# Shaping a minibinder against alpha-ribazole phosphatase

The target is alpha-ribazole phosphatase from Marinitoga; the sequence used here may be one domain of the protein. Its binding site is built mostly from helices and loops and mixes aromatic, aliphatic and charged side chains.

Target sequence: MKLLLLRHPETVANIKGIFNGWKDYPLTEKGKLQMKNIVKELEKIPVDRVFTSPLPRAYNLAKIIAEQKKIKVRVYEELKEINFGKFEGKTFQEIEKEFPDECKQWLDNYKTFKFPEGESFEDFNERISYFLKSIEKGANKTYLIVTHLGVIRVILTKIYNWDIDKMWEIQCENGKYIEVNIK

Starting minibinder, 94 residues: MSFSMSASVEEIAREIEEYRRRHGLSDEELLRRVLRLVLELNREIEESEDPEKIFSAKQRIVRAALEYFSPRRPSSPVAKQLIILLVIRAEAFS

This is the structural model for those sequences.
Amino acid sequence: MKLLLLRHPETVANIKGIFNGWKDYPLTEKGKLQMKNIVKELEKIPVDRVFTSPLPRAYNLAKIIAEQKKIKVRVYEELKEINFGKFEGKTFQEIEKEFPDECKQWLDNYKTFKFPEGESFEDFNERISYFLKSIEKGANKTYLIVTHLGVIRVILTKIYNWDIDKMWEIQCENGKYIEVNIK
Amino acid sequence: MSFSMSASVEEIAREIEEYRRRHGLSDEELLRRVLRLVLELNREIEESEDPEKIFSAKQRIVRAALEYFSPRRPSSPVAKQLIILLVIRAEAFS
């Protein structure tokens, strides 16, 4: 089976370098172009199912693609970006100033750190595992998964059975997808 | 170490390698220099009325650095932490 892991288009949060998990920000002009380009690119690619994060920056793109292909969009809470809690809407510089101890704890031990009023990485990692176990494996099926960079990184490390630290080296541009083949 | 705002990922990767060779830098020292550059660009983005060009240049620099280090696979715990810090400082996760 084949997975197409699609990262949502560029938003204002991306340009401003602010943490954005569960809050919503509008697409940039470049983000709108990315959306048009990926919709056109995917016209020629067969897709059997569309899975999406419920967050509007991903859901809105997934809905357009699913309508074009005349298939249902399947919404999964497990596909949301990590909840950054009190870090939401802040730059890294603001976080270092306002939450210096938490910032240090995160950098020292990201695997177990819990964002104040948000998620731990451990819980984030577990819900993505749950999603992967819950999707039906189909020979010769192609699934589109419209989601976020953090989710794509974790999915790839699990599929390839990599050390989780390797996720930080994985790159995926806004409005682009990574193709993965699963036995 | 300095780059044109229009430099390609490949051009940046070659400059990273040349800079390392010229200055005799370890993986850690090179990563600290790349991190410093990313922090400078982050400050420029915050101050700019047109941050998109600076953001795009930053993303190419980070990509070039990660592609440079990927086949080298730094084994030092400090170098691994610097890669994580570089990504965190550059992307702010979204």

All structures here are predicted, and every effect on binding is computed from them rather than measured. Each design modifies the best binder so far, called the reference. Changes are always to the binder, and target residues are identified as such.

## Helix 3 and the binder's C-terminal end

What happens with F55->Y/F93->G, which adds a hydroxyl in helix 3 and removes a ring from the tail?

Result: Predicted binding is improved, and this design becomes the reference. Y55 lies against target N14 and I15, as F55 did. G93 gives up the ring's packing with target F19, F84 and W168 and a backbone hydrogen bond to target N20. Meanwhile, binder I88 reaches target F19, and binder S56 gains a hydrogen bond to target K30. A smaller tail may let the helices settle better, but neither change can be credited alone.

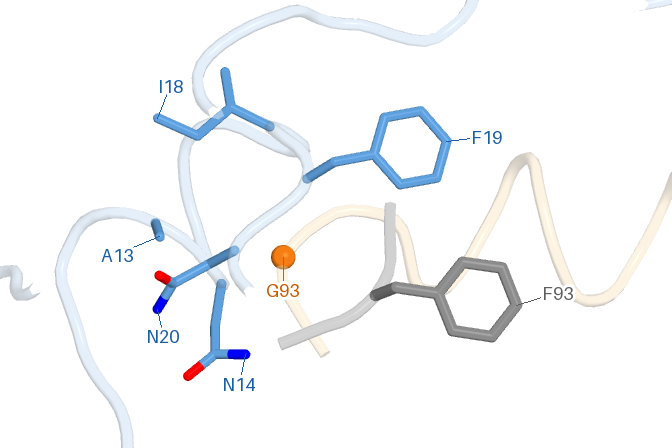
F93->G near target F19 and N20, with the old binder laid onto the new pose, the old side chain gray, the new residue orange and target residues blue. Throughout, dashed lines are the polar contacts of just the one model drawn; the discussion ignores those that don't recur across predictions.

How does E91->R/S94->T fare, reversing a charge in helix 4 and branching the terminal residue?

Result: It ranks far worse. Binder E91 formed a salt bridge with target R153, whereas R91 hydrogen-bonds to the backbone of target G17. T94 adds hydrogen bonds to target H8, R57 and N20, but these probably cannot offset the lost charge pair.

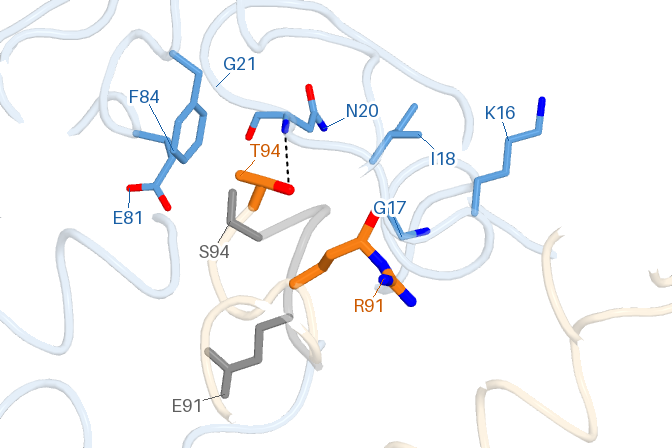
E91->R/S94->T with target G17, N20 and F84.

What about Y55->Q/E91->D, which removes a ring from helix 3 and shortens the acid?

Result: Predicted binding is reduced. D91 still pairs with target R153, but Q55 no longer rests on target N14 and I15, and binder E52 and S56 lose touch with target K30. The missing ring is a plausible cause, though the shorter acid may contribute.

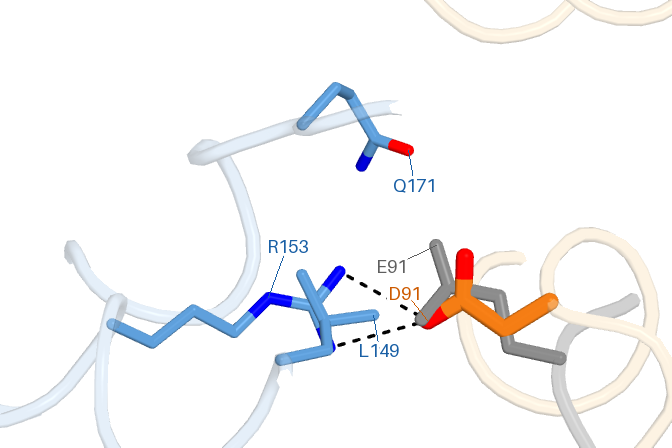
E91->D with target L149, R153 and Q171.

## Helix 4 and the target's aromatic patch

What does I84->R do, placing a long, charged side chain in helix 4?

Result: Predicted binding is essentially unchanged, so the reference stays. Like isoleucine, arginine lies against target Y110 and W168, presumably using its hydrocarbon stem. Its new hydrogen bond to the backbone of target L107 may balance losses elsewhere, including the bond from binder Q81 to target D108.

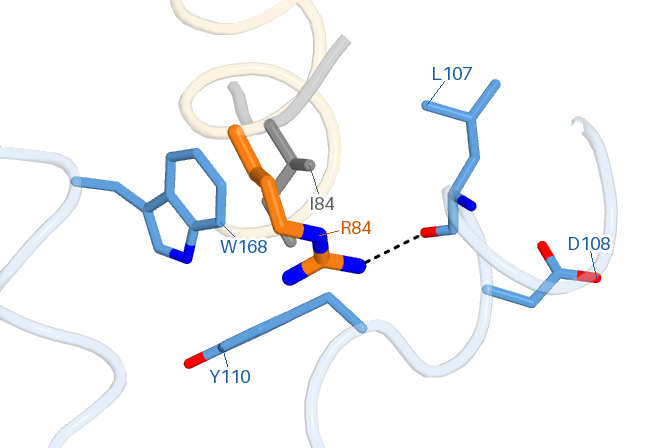
I84->R among target L107, D108, Y110 and W168.

Suppose we trim helix 4 and the loop after it with I88->A/A92->G. What follows?

Result: The pair is expected to enhance affinity and is carried forward. A88 still touches target F92 and W106 but leaves target F19 and W168, while G92 only grazes the target loop from G17 to F19. Binder I84 now also reaches target W106 and L107, and binder L39 meets target Q93. Less bulk may let the binder sit closer, although the two changes cannot be separated.

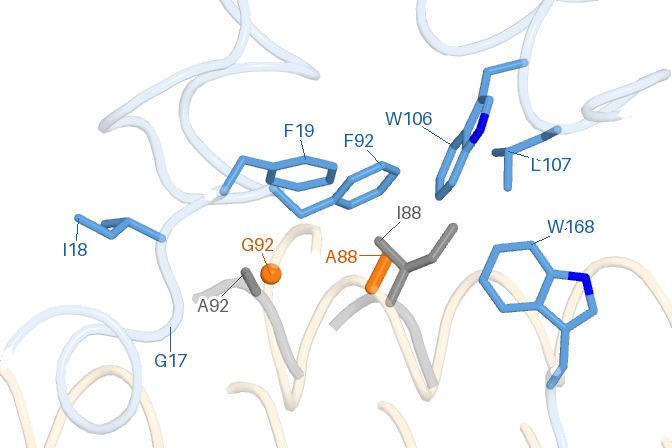
I88->A/A92->G with target F19, F92, W106 and W168.

And R89->Y, exchanging a charge in helix 4 for an aromatic ring?

Result: This design ranks better and becomes the reference. Arginine made a salt bridge with target E96. Tyrosine hydrogen-bonds to that same acid and also nestles against target F92, Q93 and E96. It probably suits this partly polar edge by adding packing surface while keeping a polar link.

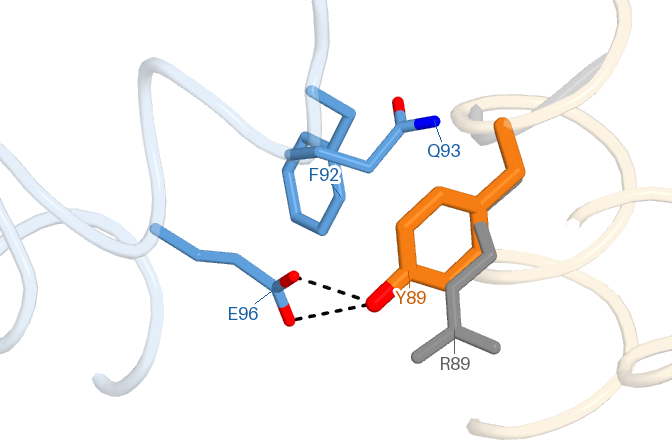
R89->Y beside target F92, Q93 and E96.

## Charged and nonpolar positions across the interface

What should we expect from R73->K/E91->K, which puts lysines in helix 4 and the loop before it?

Result: Predicted binding is sharply reduced. Binder R73 sat near the like charge of target K166, and K73 makes no lasting contact, which might seem a relief. But K91 forfeits the salt bridge to target R153. Both designs with a positive residue at 91 fare badly, suggesting that the acid matters, though each includes another change.

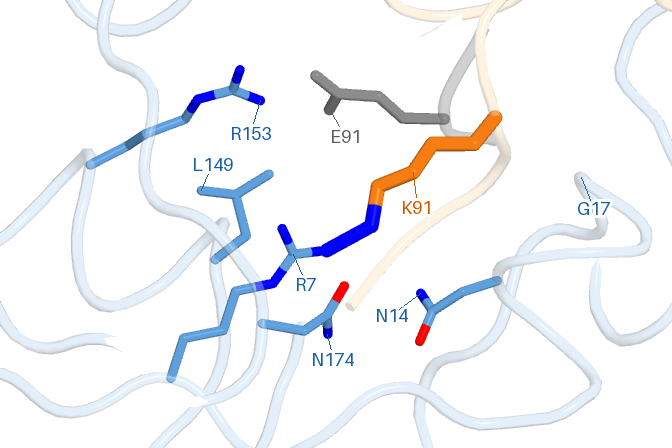
E91->K with target N14, G17 and R153.

How does I84->R behave in the present reference?

Result: Here it is predicted to be very harmful. Isoleucine fitted among target W106, L107, Y110 and W168; arginine keeps only W168, and the binder adopts a different pose. The same change was harmless before positions 88, 89 and 92 were altered. Perhaps the snugger fit leaves no room for a long, charged group, so tolerance in one background need not transfer to another.

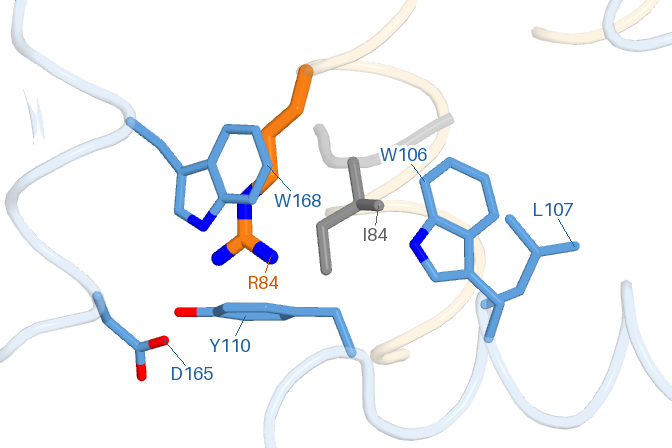
I84->R with target W106, L107, Y110 and W168.

What is the effect of neutralizing an acid in helix 3 with E52->Q?

Result: The change is predicted to be harmless but brings no clear gain, and it is not kept. Binder E52 sat near the like charge of target E10 while forming a salt bridge with target K30. Q52 hydrogen-bonds to E10 and still touches K30. Removing a repulsion and an attraction together may simply cancel out.

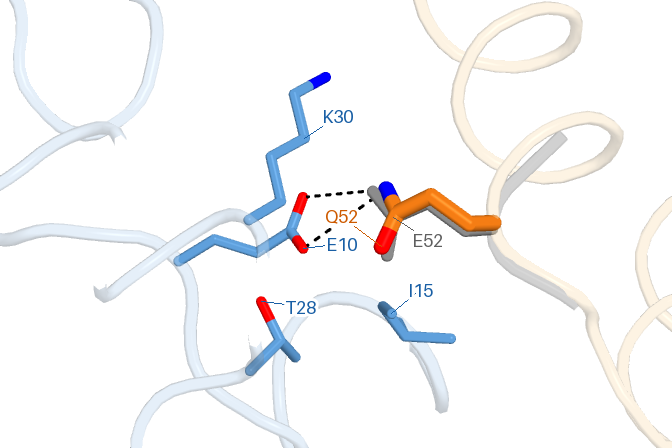
E52->Q with target E10 and K30.

What happens when the two are combined as E52->Q/I84->R?

Result: The combination ranks far worse. Again the pose shifts, and R84 retains only target W168. Q52 now has no stable partner. Given how each change behaves alone in this reference, the arginine is the likely cause.

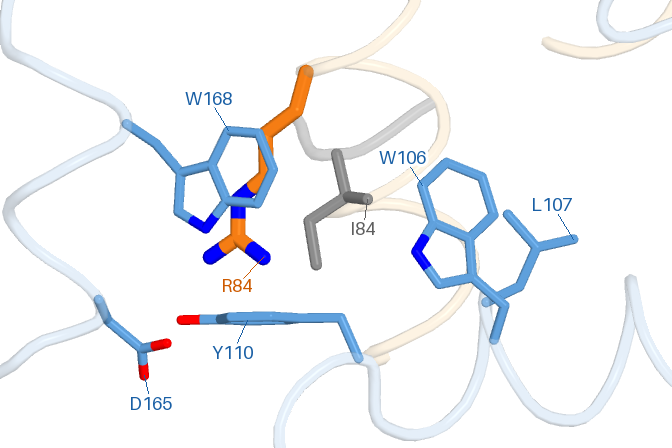
I84->R near target W106, Y110, D165 and W168.

## Helix 2 and its neighbors

How would you rank I45->W/L85->V, with a larger side chain in helix 2 and a smaller one in helix 4?

Result: It is expected to reduce affinity. Where I45 only brushed target I15, W45 leans on target I15 and K16 and hydrogen-bonds to the I15 backbone. V85 keeps leucine's partners, target F92 and L107. These contacts do not explain the decline.

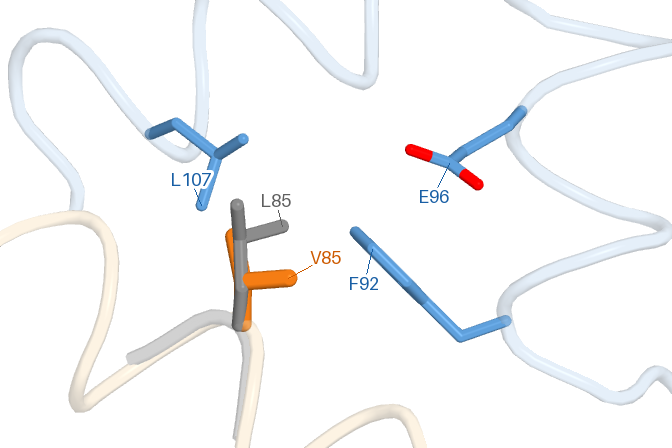
L85->V with target F92, E96 and L107.

What about E40->S/E52->Q, removing acids from helices 2 and 3?

Result: The design ranks about level with the reference, which stays. Neither glutamate nor serine at 40 engages the target consistently. Q52 again trades the salt bridge with target K30 for a hydrogen bond to target E10, apparently an even exchange.

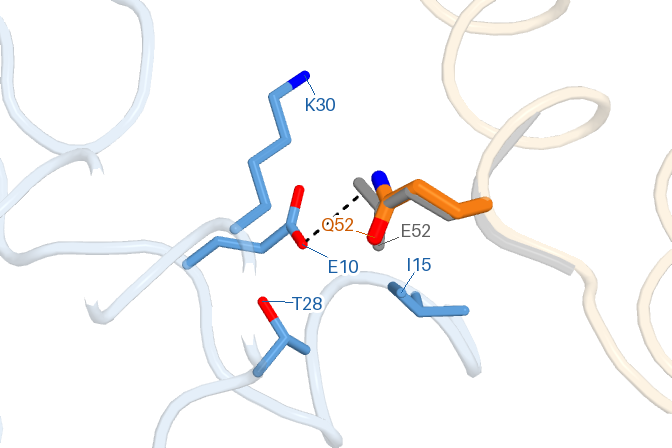
E52->Q among target E10, I15, T28 and K30.

## Packing along helices 3 and 4

What comes of I84->L/G93->S, which moves a branch point in helix 4 and adds a small side chain to the tail?

Result: Predicted binding is reduced. L84 touches the same target residues as isoleucine. Unlike glycine, S93 presses against target F19 and F84 and restores the backbone hydrogen bond to target N20. Leucine's shape or the tail's lost flexibility could be responsible, but the contacts alone give no reason.

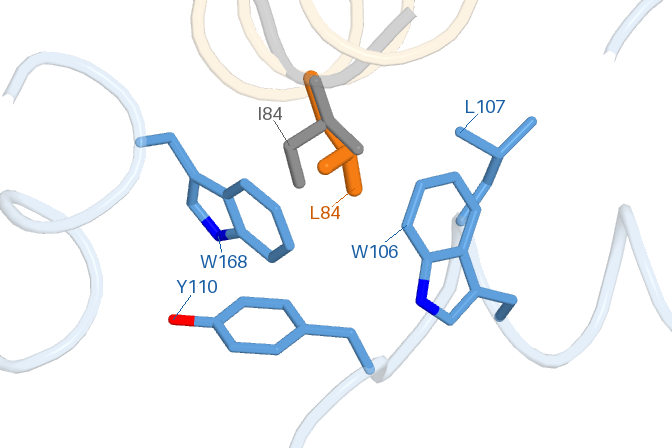
I84->L among target W106, L107, Y110 and W168.

How does L66->V/Y89->F compare, shortening a helix 3 side chain and removing a hydroxyl from helix 4?

Result: It is expected to reduce affinity greatly. F89 still lies against target F92, Q93 and E96 but cannot hydrogen-bond to the acid. V66 meets target E169 instead of Q171, and binder L39 and P51 lose contact with target Q93 and I15, respectively. The hydroxyl may be important, but so may leucine's reach.

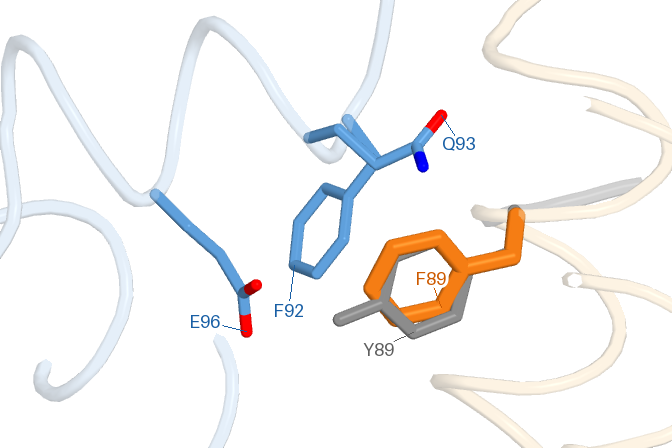
Y89->F beside target F92, Q93 and E96.

And E67->D/L85->F, with a shorter acid in helix 3 and a ring in helix 4?

Result: The pair is predicted to be harmful. Either acid at 67 only skims target Q171, and F85 contacts target F92 and L107 just as leucine did, so the contacts leave the loss unexplained. Designs with smaller and larger residues at 85 both rank worse, hinting that leucine fits best, though neither isolates that position.

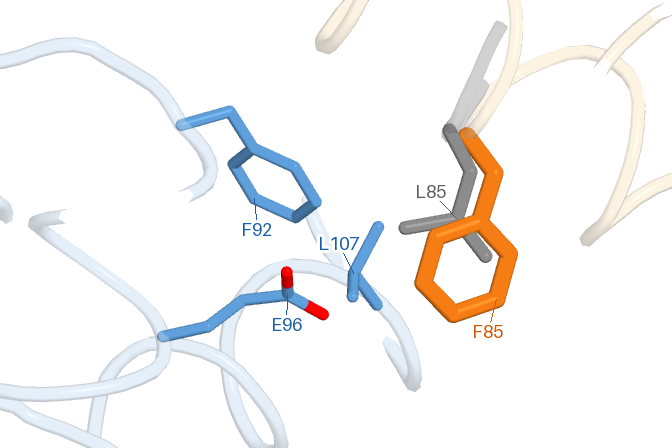
L85->F with target F92, E96 and L107.

## The whole interface

The best design carries F55->Y/I88->A/R89->Y/A92->G/F93->G. It ranks far better than the start, and its interface is predicted with confidence.

Its sequence: MSFSMSASVEEIAREIEEYRRRHGLSDEELLRRVLRLVLELNREIEESEDPEKIYSAKQRIVRAALEYFSPRRPSSPVAKQLIILLVAYAEGGS

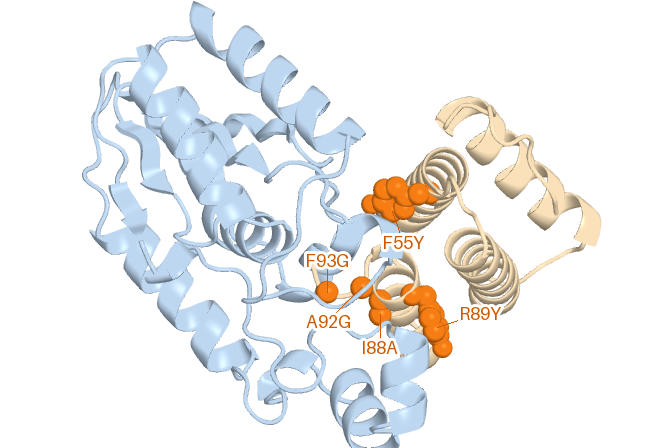
The whole final complex, with the target pale blue, the binder pale orange and side chains that differ from the start as orange spheres.

What does this target want from a binder? The predictions favor a compact, nonpolar face on helix 4: I84 against target W106, L107, Y110 and W168, supported by binder L85, V87 and a small A88. Beside it, they favor tyrosine at 89 for target F92, Q93 and E96, the only gain traced to a single change, and an acid at 91 for target R153. On helix 3, the favored design has an aromatic ring at 55 over target N14 and I15, leucine at 66 against target Q171, and either glutamate or glutamine at 52. Its tail has glycines at 92 and 93.

The predictions disfavor arginine at 84 in the refined interface. On the less certain evidence of paired changes, they also disfavor a positive charge at 91, loss of the ring at 55 or the hydroxyl at 89, resizing at 85, and added bulk in the tail, even when that bulk makes new contacts.